Q: Which surface of the target does this nanobody cover?

A: The target is a transcriptional repressor from a Parvularculaceae bacterium, and the nanobody covers its N-terminal helix and neighboring loops. Every structure and outcome here is a computed view of that interface rather than a measurement.

Q: Here is the target: MSSESKRVLEAAGVQPTRIRLALAEYLFDGVNKHVTVQQAFDILRGKRLQPSLASLYNTLNEFCRAGLIRKVSLDGGAAWFDTNMAPHYHLYHEDEGRLEDIDTDALKITGRPQLPKGATVRTIDVIIRVASR

And the starting binder: QVQLQESGGGLVQAGDSLRLSCTTSGSSSLFLGAGWFRQAPGEEREFGASITVVGNTDYADSVKGRFTISRDNAKNTVYLQMNSLKAEDTAVYYCAAGERSYWPLGGPFDYWGQGTQVTVSS

Folding the sequences together gives this model.
Amino acid sequence: MSSESKRVLEAAGVQPTRIRLALAEYLFDGVNKHVTVQQAFDILRGKRLQPSLASLYNTLNEFCRAGLIRKVSLDGGAAWFDTNMAPHYHLYHEDEGRLEDIDTDALKITGRPQLPKGATVRTIDVIIRVASR
Amino acid sequence: QVQLQESGGGLVQAGDSLRLSCTTSGSSSLFLGAGWFRQAPGEEREFGASITVVGNTDYADSVKGRFTISRDNAKNTVYLQMNSLKAEDTAVYYCAAGERSYWPLGGPFDYWGQGTQVTVSS
């Protein structure tokens, strides 16, 4: 397990320090998840590792730049990091503060915008916000 | 010099299953992305499936639910399990691999195999 995480980080060009290995073992355990910086901090604290929140945020952004995870932007909230790199959308449960993956087949988007010459679509992001009432 | 070698192609009947394998050599590093493409005679090469180094997958609509991509990082091998094969799945299947993971999945890929023929008779 730790040798797999080391190989993953090395393939991505990320130096496999103790903090990065522990984070990778949590993030890439075979279950897709969404994590905030605070949640990652709490997980690492349970492993007797306590990097600063700023250092951990920088590490998560490094994982994003390396293509291992992606950031999900929500208005007025903490940044979310998403281990699911496959095409998908999100349902945000406002009462719970929880993100849920939605298959792109669950929502039909029609229309095609004109793109600048030479441009390709990098991503389409959809967030559906729901509240219980 | 990175080389990709596909195997497992052949002639089968509709409804059968096949498992393709793609093994990389010439690099000790894992590839961040890998995928399978296919090309029927007279058609453009078509995306089939892709997988990241950490196991996230994507599929073309035409194969979703019937094909499964997987990888064994210890063996530097990527697999395509093809179930419920149809005549329209007849094509040359190409393995592809990339040193960078791009969002969304599906490429571009830096390395390509020579292809393996899959023929599905009705």

Round one makes the binder swaps S28K+D58L+S101N. What happens?

A: Beforehand, D58 rests on target P87, while S28 and S101 graze target R7 and G67. Predicted affinity increases, making this the incumbent, the design that further swaps build on. K28 brushes target A11, L58 stays on P87, and N101 hydrogen-bonds to G67's backbone. The binder's framework loses bonds to target R7 and D103. Leucine may suit the nonpolar proline better, but no swap can be credited alone.

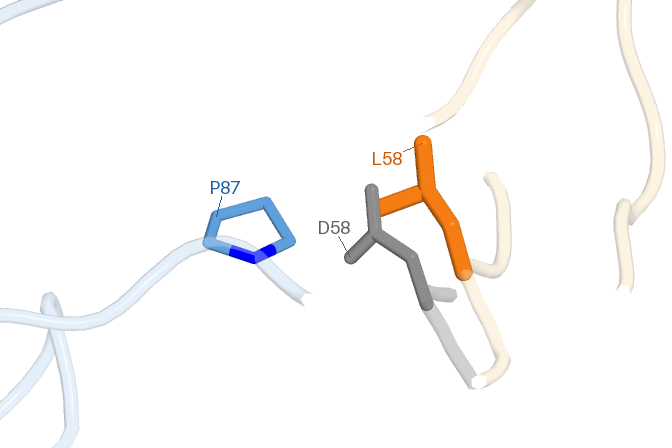
D58L beside target P87, with the old side chain gray, the new one orange and the target blue. Dashes in these pictures mark polar contacts in a single prediction; the text goes by what most predictions agree on, which may be fewer bonds.

Q: What about K28R, at the lysine brushing target A11?

A: Predicted affinity is essentially unchanged, so lysine stays. Arginine finds no lasting partner, suggesting it adds little here in CDR1.

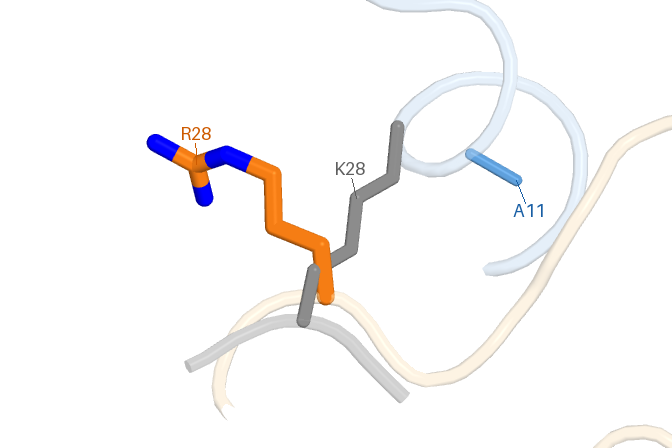
K28R near target A11.

Q: And N56D, in CDR2?

A: N56 lies against target N84 and M85, hydrogen-bonding to M85's backbone. The swap is expected to reduce affinity sharply, and no reliable pose emerges. Aspartate adds a charge and removes a hydrogen-bond donor, which this loop may tolerate poorly.

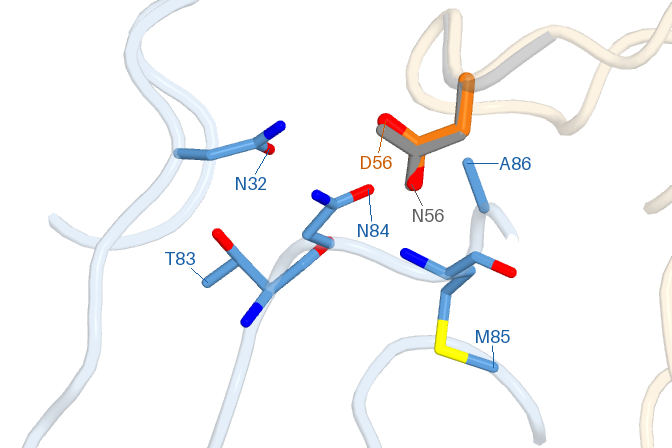
N56D overlaid on the earlier pose, near target N32, N84 and M85.

Q: How does L30Y+N56H+Y102F fare?

A: L30 contacts target R7 and A11, N56 holds the target's M85 loop, and Y102 skims target R122. The predicted effect is strongly negative. The binder cannot be placed with confidence, so contacts cannot identify the cause.

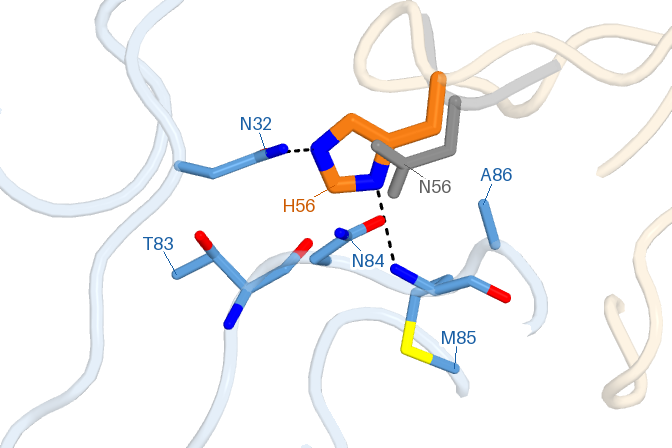
N56H near target N32, N84 and M85.

Q: What of N56S+L58Y+W103F?

A: N56 meets target N84 and M85, L58 meets target P87, and W103 spans target R70, M85 and T123. Predicted affinity decreases greatly. S56 keeps the backbone bond but loses N84, Y58 remains on P87, and F103 covers target M85, A86 and P87. Serine may be too short, though the three effects are entangled.

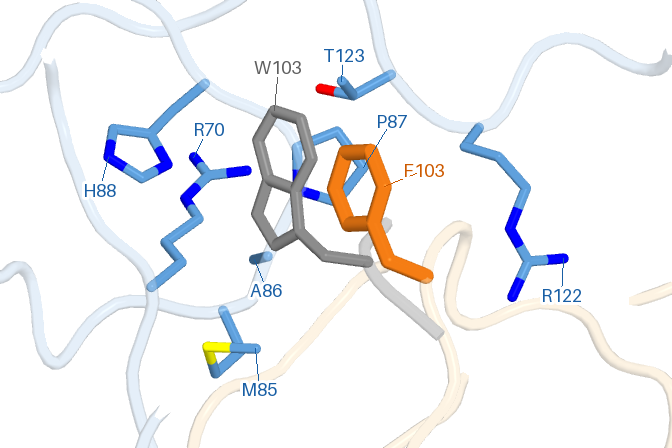
W103F among target R70, M85, A86, P87 and T123.

Q: Binder V53 sits against target V8. What does V53W do?

A: It is computed to be highly unfavorable, leaving no dependable pose. Tryptophan is probably too bulky to fit against the helix.

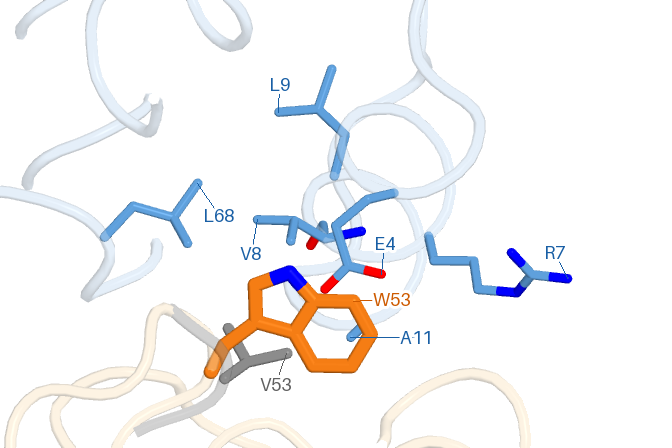
V53W overlaid on the earlier pose, near target R7, V8 and A11.

Q: And V54T, next door?

A: V54 touches target V8 and F28. This swap is expected to enhance affinity and joins the incumbent. T54 keeps only F28, while binder N56 gains a hydrogen bond to target N84, and framework N73 and N76 regain bonds to target R7. Binder L32 and W103 lose some packing. A similarly sized, more polar residue may let the binder settle differently.

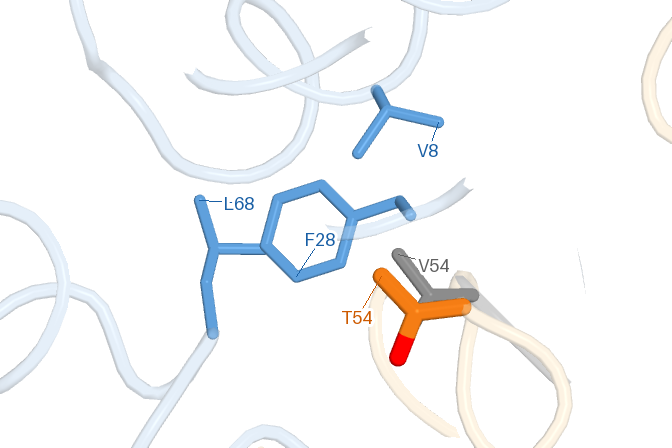
V54T with target V8, F28 and L68.

Q: What does L30Y do alone?

A: L30 leans on target R7 and A11. Predicted affinity decreases. Tyrosine retains only A11, and the hydrogen bonds gained in the previous round disappear, perhaps because the ring displaces the binder.

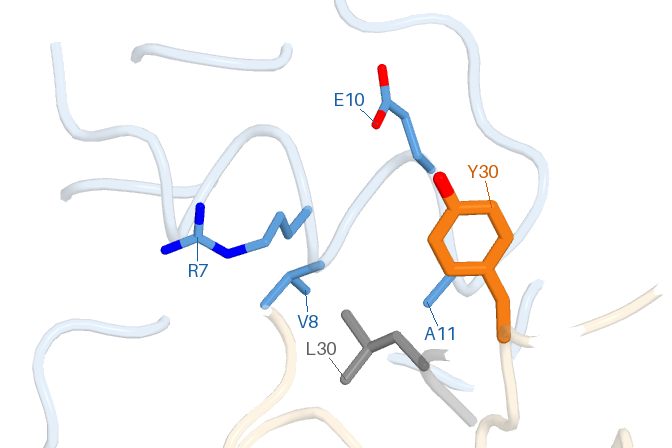
L30Y beside target R7 and A11.

Q: How about N56R?

A: In the incumbent, N56 hydrogen-bonds to target N32, N84 and the M85 backbone. The swap is computed to be very unfavorable, with no trustworthy pose. A long, charged side chain probably cannot reproduce the compact amide's bonds.

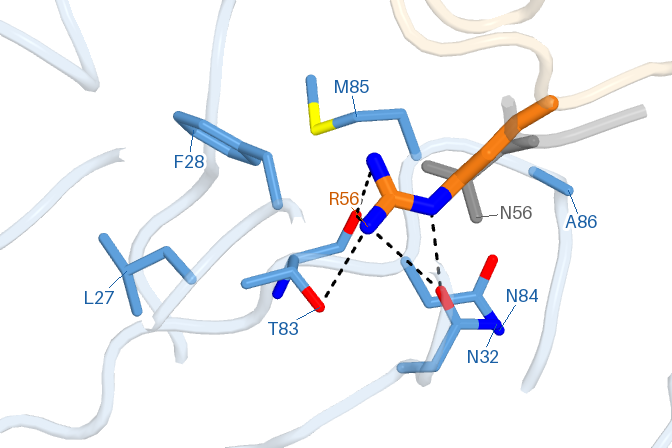
N56R near target F28, N32, N84 and M85.

Q: And W103S, in CDR3?

A: W103 now lies across target M85, A86 and P87. The predicted effect is positive, and the swap is kept. Serine makes no stable contact, but binder N101 bonds to target R65's backbone and meets A66, while binder L105 reaches target A86. Binder N56 loses its bond to target N84. Removing bulk may help the rest of CDR3 seat itself.

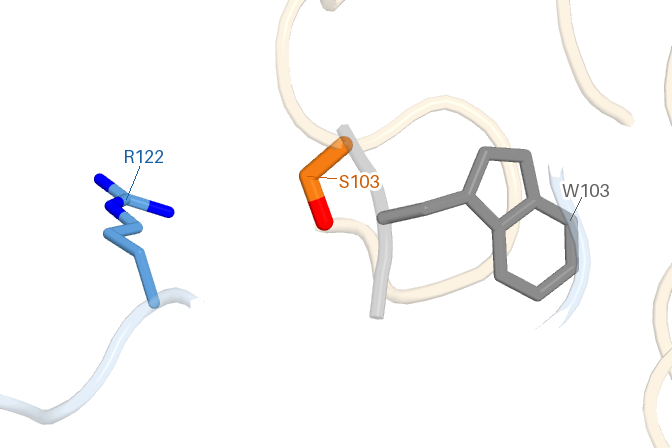
W103S near target R122, with the old binder overlaid on the new pose.

Q: What does V53L do, at the valine on target V8?

A: It is expected to reduce affinity. Leucine reaches both V8 and target A11, and binder N56 regains its bond to target N84, so the contacts don't explain the result. As with tryptophan, size may matter.

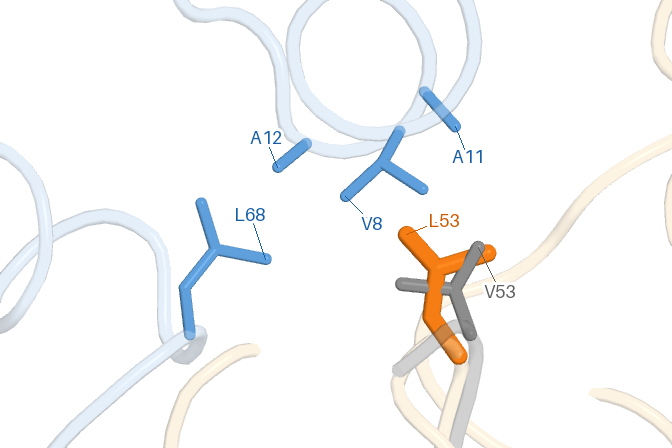
V53L beside target V8, A11 and A12.

Q: What comes of N101S+G106E?

A: N101 engages target A66 and the R65 backbone, while G106 has no regular partner. The pair is computed to be favorable and carries forward. The restored S101 keeps both contacts, E106 grazes target P87, and the framework bonds to target R7 vanish. These contacts offer no clear explanation, and neither swap is isolated.

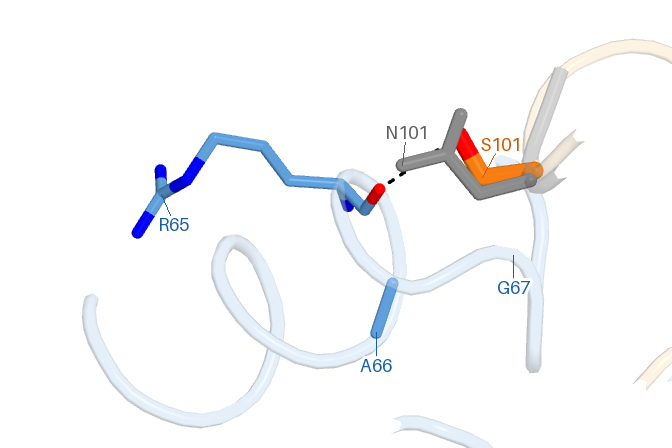
N101S with target R65, A66 and G67.

Q: And K28F?

A: By now K28 hydrogen-bonds to target A11's backbone. The predicted effect is negative. Phenylalanine makes no persistent contact, and its inability to donate that bond is a plausible cause. Arginine, tolerated earlier, is at least a donor.

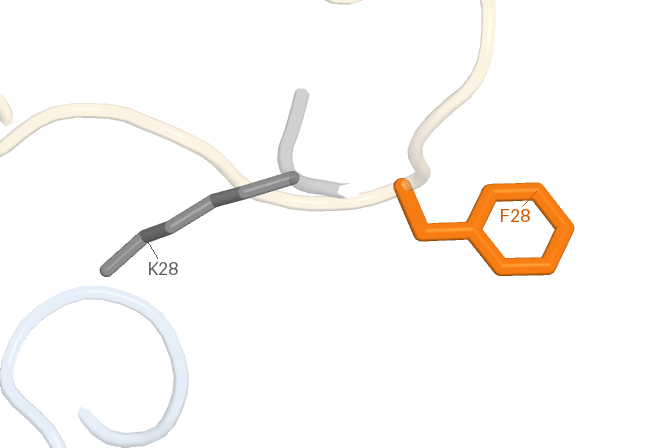
K28F with the old binder overlaid on the new pose and no target residue close enough to draw.

Q: Binder T54 rests on target F28. How does T54W fare?

A: It is expected to reduce affinity greatly. Tryptophan spreads over target V8, F28, L68 and M85, so a shortage of contacts is not the explanation. Its large ring may crowd a site that accommodates the smaller valine and threonine.

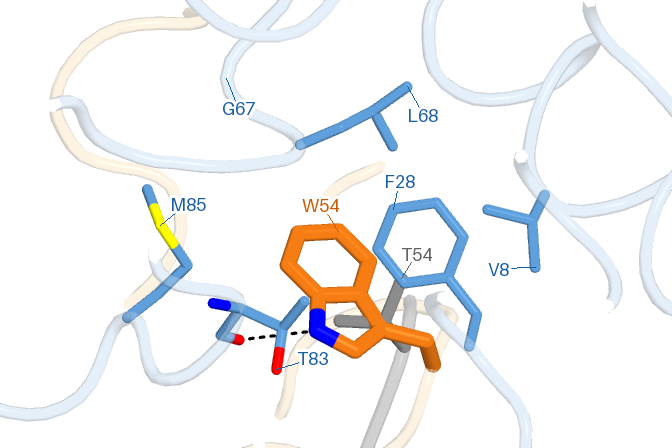
T54W among target V8, F28, L68 and M85.

Q: What about L30R+L32M+E99D?

A: L30 covers target R7 and A11, L32 touches target A12, and E99 has no consistent contact. Predicted affinity decreases steeply. R30 keeps its partners but brings positive charge close to R7, M32 extends to target G67 and L68, and D99 stays unengaged. Binder S101 loses its bond to target R65's backbone. Repulsion or crowding could contribute, but this round cannot separate them.

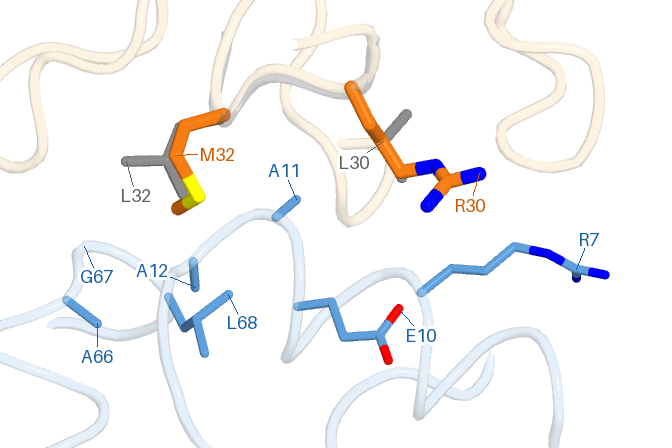
L32M and L30R near target R7, A11, A12, G67 and L68.

Q: Which design comes out best?

A: The incumbent from round twelve, which differs from the start by S28K+V54T+D58L+W103S+G106E. Its predicted affinity is far above the starting binder's, and its interface is modelled with confidence.

Its sequence is: QVQLQESGGGLVQAGDSLRLSCTTSGSKSLFLGAGWFRQAPGEEREFGASITVTGNTLYADSVKGRFTISRDNAKNTVYLQMNSLKAEDTAVYYCAAGERSYSPLEGPFDYWGQGTQVTVSS

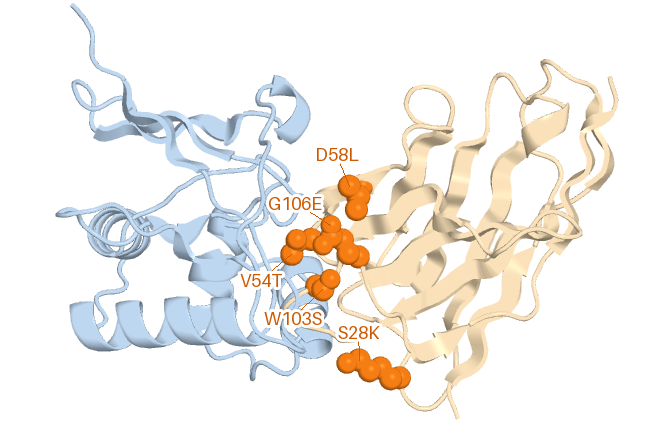
The final complex, with the target pale blue, the binder pale orange and the side chains that differ from the start as orange spheres.

Q: So what does this target want from a binder?

A: The predictions favor modest aliphatic side chains along the target's first helix: binder L30 on target R7 and A11, binder L32 on target A12, and binder V53 on target V8. They also favor a hydrogen-bond donor at binder position 28 and a small threonine at 54, against target F28.

Binder N56 appears central, bonding to target N32 and the M85 backbone, and every variant that replaces it is computed to be far worse. Binder L58, P104 and L105 cover the target's M85 to P87 stretch with nonpolar groups, while a small polar residue at binder 101 reaches target R65's backbone. At binder 103, serine is preferred to tryptophan.

The predictions disfavor larger side chains at binder 53 and 54, aromatic rings at 28 and 30, charge at 56, and possibly positive charge beside target R7. On this surface, fit seems to matter more than added contact.